Designing a minibinder against ribosomal protein L30

Our target is the 50S ribosomal protein L30 from the Terrabacteria group, a small protein of the large ribosomal subunit. The sequence shown may be one domain of it.

Target sequence: MVVDQQIKVTLVRSVIGNTERQRASARSLGLTRVNKSVVHPDRPEIRGMIRAIQHLVRVESVAPAEGAAEAQSAPEATAAKTEGANE

The binder is a 90-residue minibinder.

Starting binder sequence: SLMNTKRIAKNLIRGAIARLGNSPDGKSKAYKTGRGDLEQLKIAIDDADSMKELTEVVYEHRGDFMRAYKNEPKLLKVVLDMFALVIAAL

Predicted structure:
Amino acid sequence: MVVDQQIKVTLVRSVIGNTERQRASARSLGLTRVNKSVVHPDRPEIRGMIRAIQHLVRVESVAPAEGAAEAQSAPEATAAKTEGANE
Amino acid sequence: SLMNTKRIAKNLIRGAIARLGNSPDGKSKAYKTGRGDLEQLKIAIDDADSMKELTEVVYEHRGDFMRAYKNEPKLLKVVLDMFALVIAAL
Repeated sequence: MVVDQQIKVTLVRSVIGNTERQRASARSLGLTRVNKSVVHPDRPEIRGMIRAIQHLVRVESVAPAEGAAEAQSAPEATAAKTEGANE
Repeated sequence: SLMNTKRIAKNLIRGAIARLGNSPDGKSKAYKTGRGDLEQLKIAIDDADSMKELTEVVYEHRGDFMRAYKNEPKLLKVVLDMFALVIAAL
């Protein structure tokens, strides 16, 4: 079966001074130090945790999803606003 | 040793958590957030794989606390006194 798109999540800002919920989201993602990265499947529960701390992280696609290799699009990119237009 | 230094650091951090909790301001948002940040520091310390990495974690977090709590001088004094003891143990 087509596997989920993988995303690389990098903690780019410290969690220090943020709410307990935001720290917990970072910990659940495995982000314990600034500049450390973890790879996760691009699933709604992962995206929910990322949304809670989106000001602290950078998200990058790791492997191309089924489809156009040149687009490097994740399956969720088509659900947002990117419809093959340039980004 | 790395394990012994981690144990000492975590004990000092627990002491700082207790001191913030026993402060007259201990129920304030800033002090609750500060205690949560100290719990996070213990986790980051456990994640270090060498004395070099442990040292980096400690200094990075000291800077993070100074920036995040610059307007909380009483809280910062407790935290920075703790960091001074941790650094002495490195």

Every structure and every outcome here is computed, not measured, and may be wrong.

The site on the target combines loop residues Ser14 to Thr19 and Leu31 to Arg33 with helix residues Glu20, Arg23, Ala26 and Arg27. It offers greasy patches at Val15 and Ile16, and positive charge at three arginines. The binder meets it with helices 2 and 3. On helix 2, Asp37 forms a salt bridge with target Arg23 and packs against Ile16, while Asp47 hydrogen-bonds to Thr32. On helix 3, Glu53, Glu56 and Glu60 form salt bridges with Arg33, Asp64 hydrogen-bonds to Ser14, and His61, Phe65 and Ala68 lie against Ile16. In each trial, substitutions are made in the best design so far, which I call the parent sequence.

Trial 1. The substitutions are Q40K on helix 2 and F65Y on helix 3. In the parent sequence, Gln40 packs against target Val15 and Phe65 against Ile16. The pair ranks far worse, and the parent sequence stays. The model gives no reliable placement for the variant, so its new contacts are unknown. One likely problem is that Lys40 brings positive charge towards a site already rich in arginine.

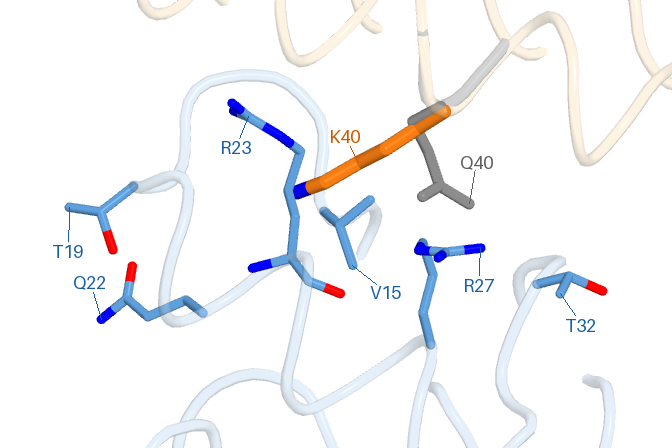
Close-up of Q40K, old side chain gray, new one orange and target residues blue, including Val15, Arg23 and Arg27, with the variant laid onto the earlier design's pose. Throughout, dashed lines are the polar contacts of just the one model drawn; the discussion ignores those that don't recur across predictions.

Trial 2. Two helix 3 acids are shortened to serine: E60S and D64S. Glu60 holds a salt bridge with target Arg33; Asp64 hydrogen-bonds to Ser14 and packs on Ser14 and Ile16. Predicted affinity is lower, and the parent sequence is kept. Again no dependable pose emerges. Serine has no charge to offer Arg33, which may be part of the cost.

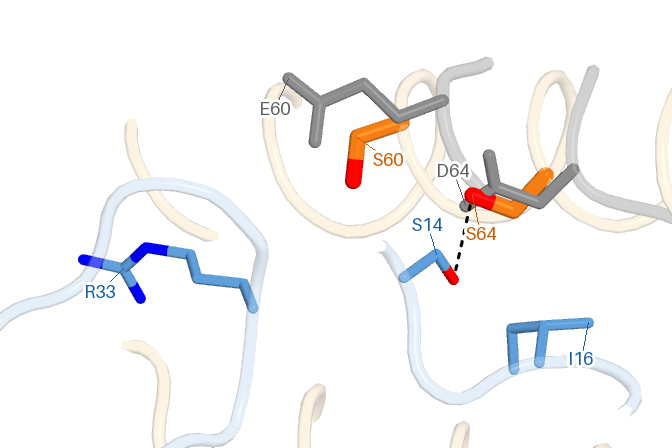
Close-up of D64S and E60S, with target residues Ser14, Ile16 and Arg33.

Trial 3. Here T33N on helix 2 joins E60Q on helix 3. Thr33 packs against target Gly17, and Glu60 has its salt bridge with Arg33. The double variant scores far above the parent sequence and replaces it, so Asn33 and Gln60 are carried forward. Asn33 now hydrogen-bonds to Arg23 and to the backbone of Asn18; Gln60 packs on Val34, and Asp47 gains packing on Thr32. The added polar contacts may help, but the trial cannot divide the gain between the two substitutions.

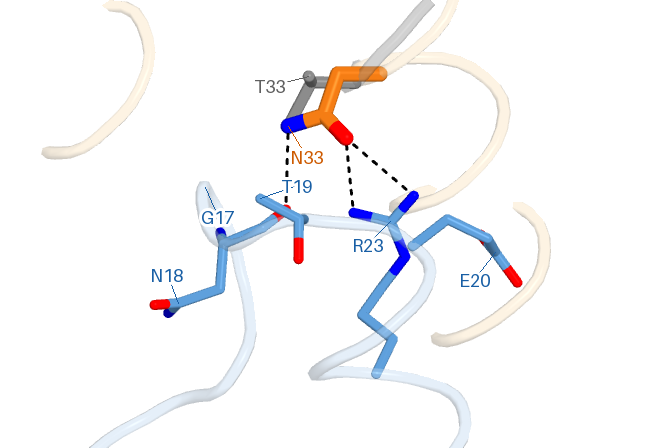
Close-up of T33N, with target residues Gly17, Asn18 and Arg23.

Trial 4. Two helix 3 acids become their neutral amides, E53Q and D64N. Glu53 pairs with target Arg33, and Asp64 touches Ser14 and Ile16. This ranks far worse, leaving the parent sequence unchanged. Gln53 still packs on Arg33, Asn64 keeps every contact Asp64 had, and the backbone of Asp47 picks up a hydrogen bond to Arg33. Contacts alone therefore don't explain the drop; the loss of two negative charges beside a positive target probably matters.

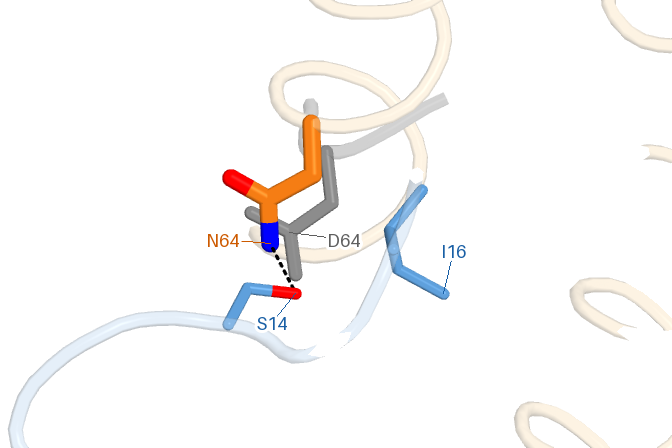
Close-up of D64N, with target residues Ser14 and Ile16.

Trial 5. Both substitutions fall on helix 2: G36T and I43Q. Gly36 only grazes target Glu20 and Arg23, while Ile43 packs on Arg27. Together they are predicted to impair binding severely, and the parent sequence stands. The variant's pose is too uncertain to read. Threonine adds bulk where glycine has no side chain, a plausible source of trouble.

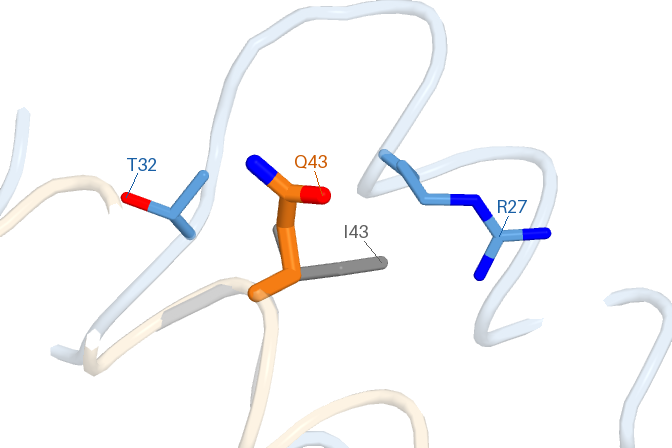
Close-up of I43Q, with target residues Arg27 and Thr32 and the variant laid onto the earlier design's pose.

Trial 6. Three substitutions arrive together: I13V on helix 1, Q40F on helix 2 and H61Y on helix 3. Ile13 has no steady contact with the target, Gln40 packs on Val15 and Arg23, and His61 lies against Ile16. The triple variant ranks better and becomes the parent sequence, with all three carried forward. Phe40 now covers Val15, Arg23, Ala26, Arg27 and Thr32. Tyr61 keeps Ile16 and adds a hydrogen bond to the backbone of Thr32, while Val13 still touches nothing steadily. A large aromatic side chain at 40 likely suits this mixed surface, though its share of the gain is not isolated.

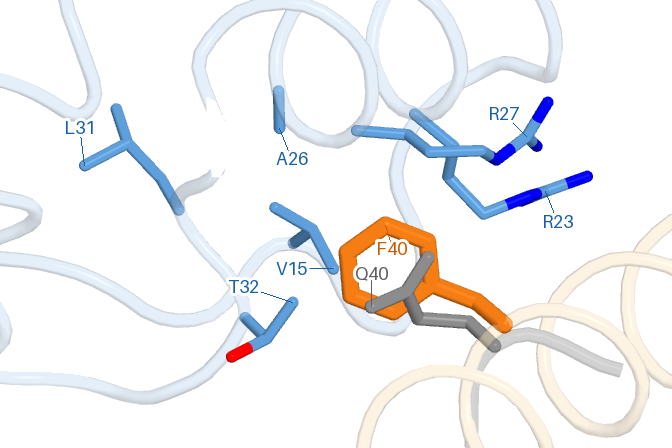
Close-up of Q40F, with target residues Val15, Arg23, Ala26, Arg27 and Thr32.

Trial 7. Now come F40I on helix 2, with E53Q and F65L on helix 3. Phe40 has the broad contacts just described, Glu53 only brushes target Arg33, and Phe65 packs on Ile16. The variant scores below the parent sequence, which is retained. The pose shifts: Ile40 reaches Val15, Ile16 and Arg23, Gln53 hydrogen-bonds to Arg33, and Leu65 stays on Ile16. Ile43, Ala44 and Asp47 gain packing on the Thr32 and Arg33 side, but Asn33 loses both its hydrogen bonds. Swapping two aromatic rings for smaller side chains may weaken the packing.

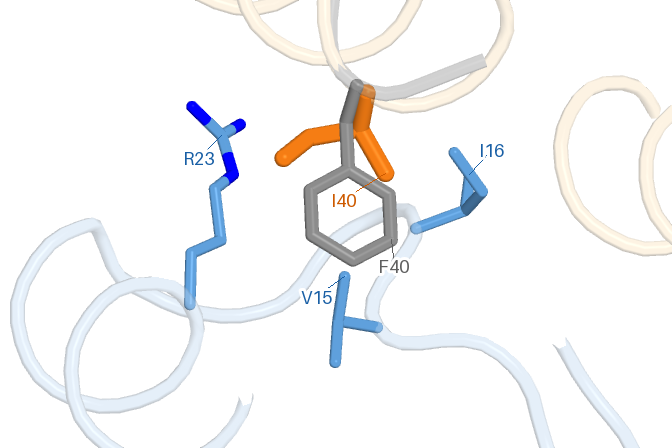
Close-up of F40I, with target residues Val15, Ile16 and Arg23 and the old binder laid onto the new pose.

Trial 8. Position 40 returns with F40K, alongside D64N on helix 3. Phe40 spans target residues from Val15 to Thr32, and Asp64 touches Ser14 and Ile16. Predicted affinity is far lower, so nothing is carried forward. The model cannot settle on a pose. Lysine near Arg23 and Arg27 would probably be repelled.

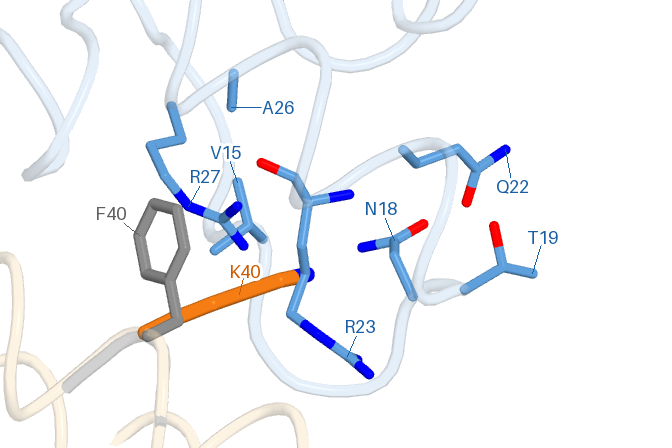
Close-up of F40K, with target residues Val15, Arg23, Ala26 and Arg27 and the variant laid onto the earlier design's pose.

Trial 9. The substitutions are A44L on helix 2 and V57N on helix 3. Ala44 makes slight contact with target Thr32; Val57 packs on Arg33. The pair ranks far worse, and the parent sequence holds. Leu44 does pack on Thr32 and Arg33, and Asn57 stays on Arg33. Yet Phe40 loses Arg27, Tyr61 its hydrogen bond to Thr32, and Asp64 its hydrogen bond to Ser14. Perhaps the larger leucine disturbs its neighbors.

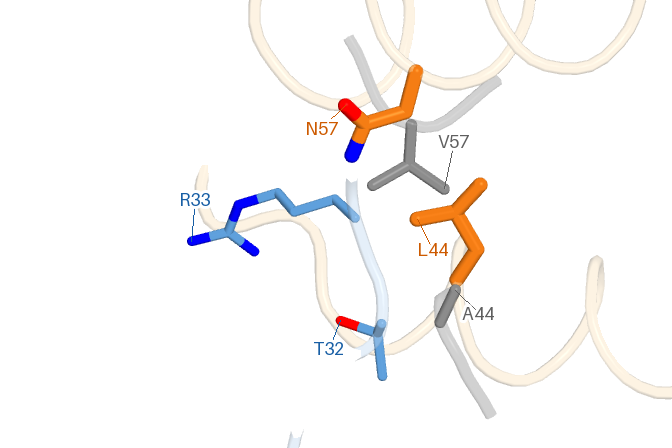
Close-up of A44L and V57N, with target residues Thr32 and Arg33.

Trial 10. N33T restores the original threonine on helix 2, and V79I alters helix 4. Asn33 hydrogen-bonds to target Arg23 and to the backbone of Asn18; Val79 has no steady contact. The result is level with the parent sequence, which is kept. Thr33 packs on Gly17 instead, and Ile79 remains without steady contact. Both residues at 33 seem tolerable here, unless V79I masks a difference.

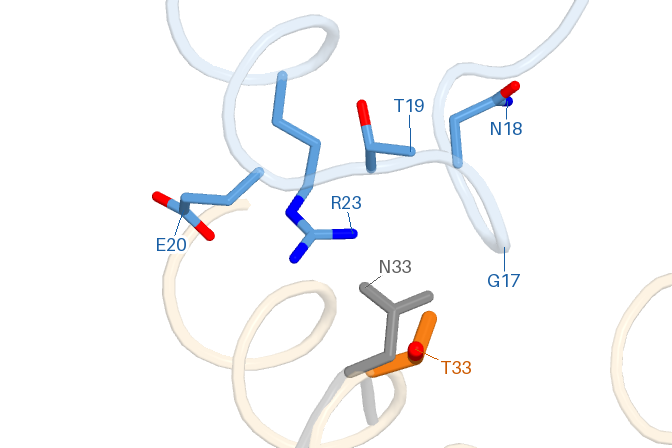
Close-up of N33T, with target residues Gly17, Asn18 and Arg23.

Trial 11. This one combines A44Y on helix 2 with V57E and D64S on helix 3. Ala44 grazes target Thr32, Val57 packs on Arg33, and Asp64 holds Ser14 and Ile16. The variant is predicted to impair binding by a large margin, and the parent sequence remains. Tyr44 packs on Thr32 and Arg33, and the backbone of Asp47 hydrogen-bonds to Arg33. Against that, Glu57 barely meets Arg33, Ser64 keeps only Ile16, Phe40 loses Ala26, and Tyr61 loses both its contacts. Bulk at 44 may again be disruptive.

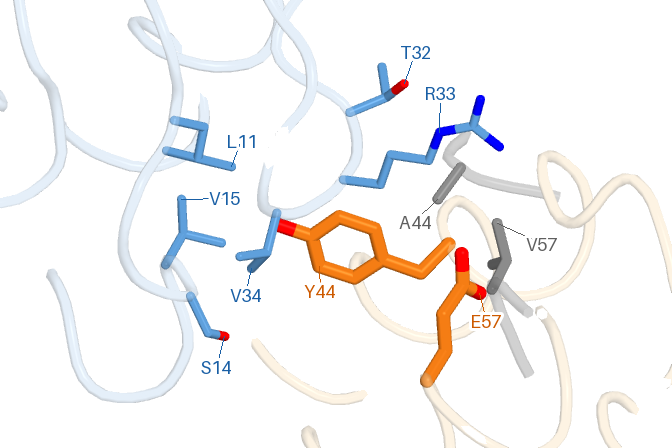
Close-up of A44Y and V57E, with target residues Thr32, Arg33 and Val34.

Trial 12. D47F on helix 2 is paired with Q60L on helix 3. Asp47 hydrogen-bonds to and packs on target Thr32 and forms a salt bridge with Lys36; Gln60 packs on Val34 and hydrogen-bonds to its backbone. This scores far below the parent sequence, which continues. Phe47 merely skims Thr32, and Leu60 keeps only the packing on Val34. Neither greasy side chain can replace the lost polar contacts, a likely part of the penalty.

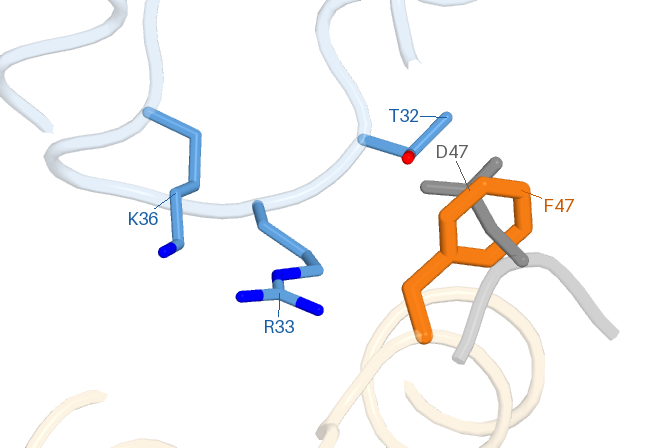
Close-up of D47F, with target residues Thr32, Arg33 and Lys36.

Trial 13. The substitutions are D37K and I43V on helix 2, and E53R on helix 3. Asp37 forms a salt bridge with target Arg23, hydrogen-bonds to the backbone of Gly17 and packs on Ile16. Ile43 packs on Arg27, and Glu53 brushes Arg33. Predicted affinity falls a long way, and the parent sequence is unchanged. No trustworthy pose results. Turning two acids into bases beside target arginines probably creates repulsion.

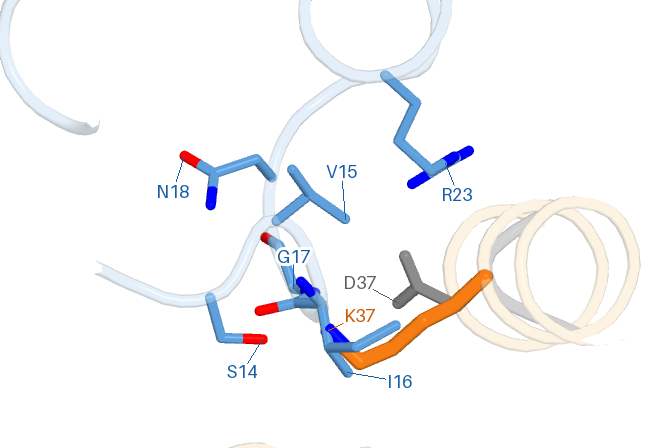
Close-up of D37K, with target residues Ile16, Gly17 and Arg23 and the variant laid onto the earlier design's pose.

Trial 14. D37Q on helix 2 is tested with Q60F and A68I on helix 3. Asp37 has the contacts just listed, Gln60 holds target Val34, and Ala68 packs on Ile16. The trio ranks far worse, so the parent sequence stays. Its placement on the target is unclear. Glutamine is polar but uncharged, so it cannot keep the salt bridge with Arg23, which may contribute.

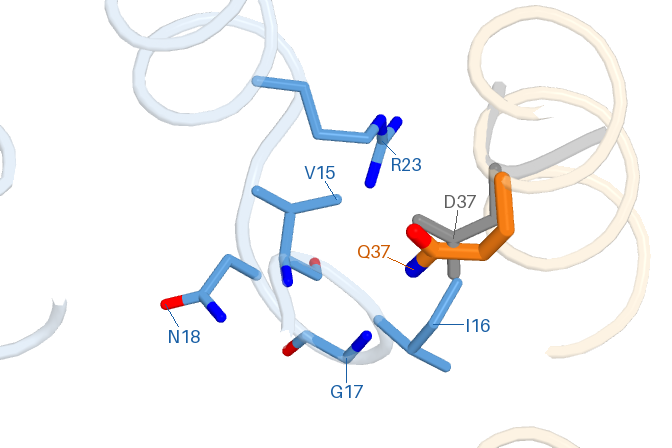
Close-up of D37Q, with target residues Ile16, Gly17 and Arg23.

Trial 15. Two helix 2 acids change, D37E and D47K. Asp37 pairs with target Arg23, and Asp47 with Lys36 while also touching Thr32. Binding is predicted to be far weaker, and neither substitution is kept. The contacts cannot be read with confidence. Lys47 would set like charge near Lys36, a probable fault; whether the longer Glu37 also hurts is left open.

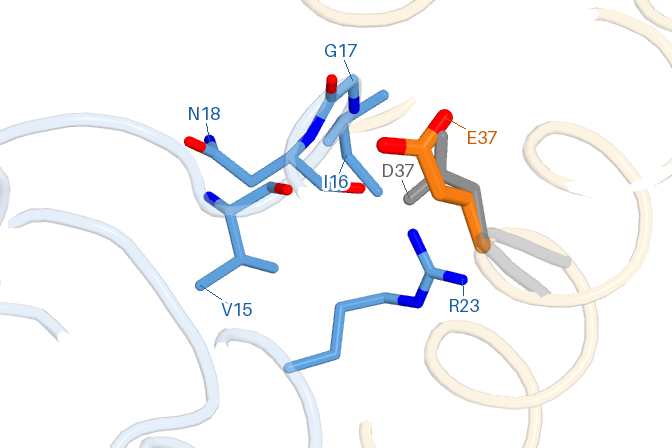
Close-up of D37E, with target residues Ile16, Gly17 and Arg23 and the variant laid onto the earlier design's pose.

Trial 16. F40L and I43K sit close together on helix 2. Phe40 covers target Val15, Arg23, Ala26, Arg27 and Thr32, and Ile43 packs on Arg27. The pair ranks worse than the parent sequence, which is retained. Leu40 keeps Val15, Arg23 and Arg27, and Lys43 packs on Arg27 and Thr32. The backbone of Asn33 hydrogen-bonds to Arg23 and Tyr69 packs on Gly17, but Asp47 loses its contacts with Thr32 and Lys36. Leucine, smaller and without a ring, probably covers this patch less well.

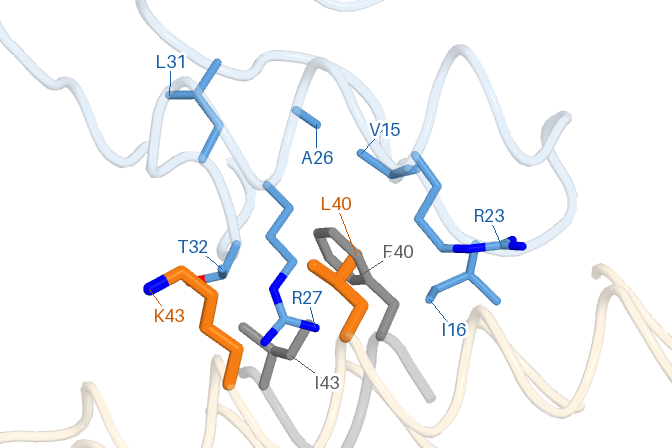
Close-up of F40L and I43K, with target residues Val15, Arg23, Arg27 and Thr32.

Trial 17. A9L on helix 1 comes with Q60E on helix 3. Ala9 has no steady contact with the target, and Gln60 holds Val34. The double variant ranks better and becomes the parent sequence, carrying Leu9 and Glu60 forward. Glu60 forms a salt bridge with Arg33, while Asp47 loses its packing on Thr32 and its salt bridge with Lys36; Leu9 still makes no steady contact. The new charge pair plausibly helps, but A9L may also contribute in a way the contacts don't show.

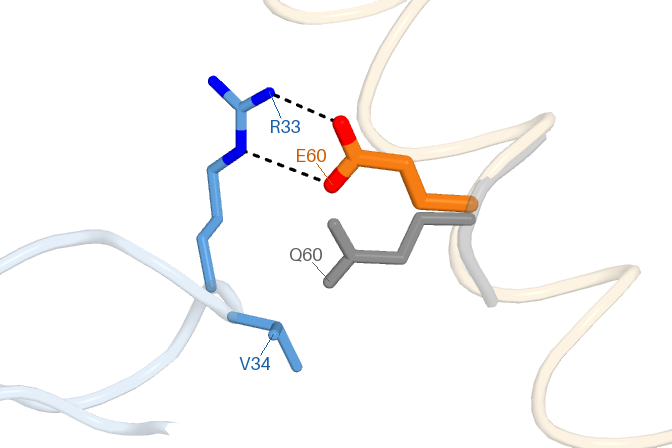
Close-up of Q60E, with target residues Arg33 and Val34.

Trial 18. E60D on helix 3 is joined by L85K on helix 4. Glu60 has its salt bridge with target Arg33, and Leu85 has no steady contact. Predicted affinity is essentially unchanged, and the parent sequence stays. Asp60 also forms the salt bridge, and Lys85 makes no steady contact. Either acid can supply the negative charge, which fits the even result.

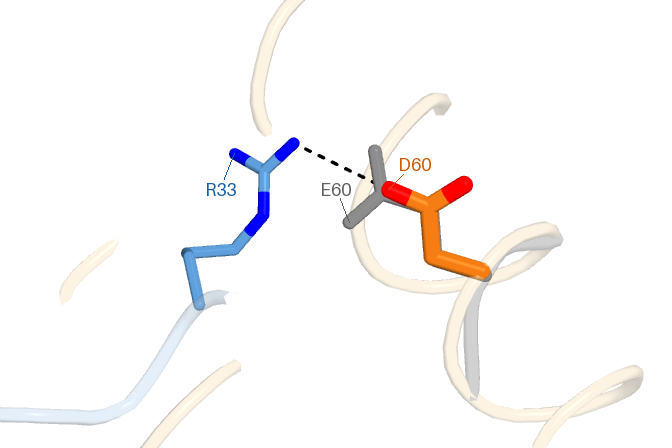
Close-up of E60D, with target residue Arg33.

The overall best is therefore the variant from trial 17, predicted to bind far better than the starting design. It differs from the start by A9L, I13V, T33N, Q40F and H61Y; position 60 is glutamic acid once more.

Final binder sequence: SLMNTKRILKNLVRGAIARLGNSPDGKSKAYKNGRGDLEFLKIAIDDADSMKELTEVVYEYRGDFMRAYKNEPKLLKVVLDMFALVIAAL

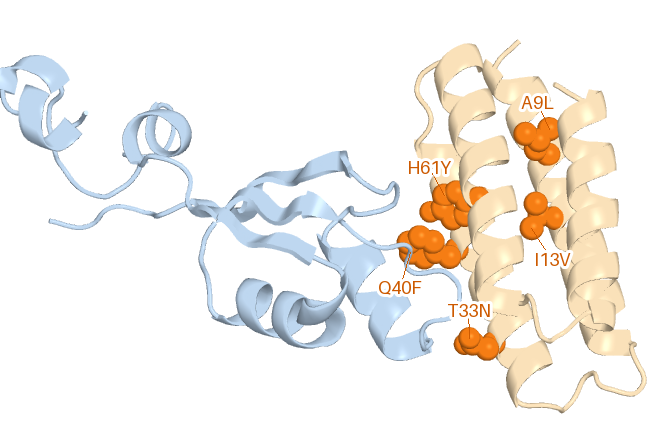
The whole final complex, target pale blue and binder pale orange, with side chains that differ from the start as orange spheres.

What does this target want from a binder? The predictions favor negative charge facing its arginines: Asp37 for Arg23, and acids at 53, 56 and 60 for Arg33. Lysine, glutamine and glutamic acid at 37 all appear in variants that rank far worse, though never alone. Position 60 is less strict: glutamine arrives in one improvement and glutamic acid in another, and aspartic acid looks equivalent. Asp47 and Asp64 also look worth keeping, beside Thr32 and Ser14.

For the greasy patches, the predictions favor phenylalanine at 40, where lysine, isoleucine and leucine all appear in lower-ranking variants. Tyr61 and Phe65 suit Ile16, and Ile43 suits Arg27. Position 33 accepts asparagine or threonine. Things to avoid are positive charge facing the arginines, bulk at Gly36 or Ala44, and trading an acid for a neutral look-alike merely because its contacts survive. Since nearly every lesson comes from combined substitutions, single changes would be the natural next test.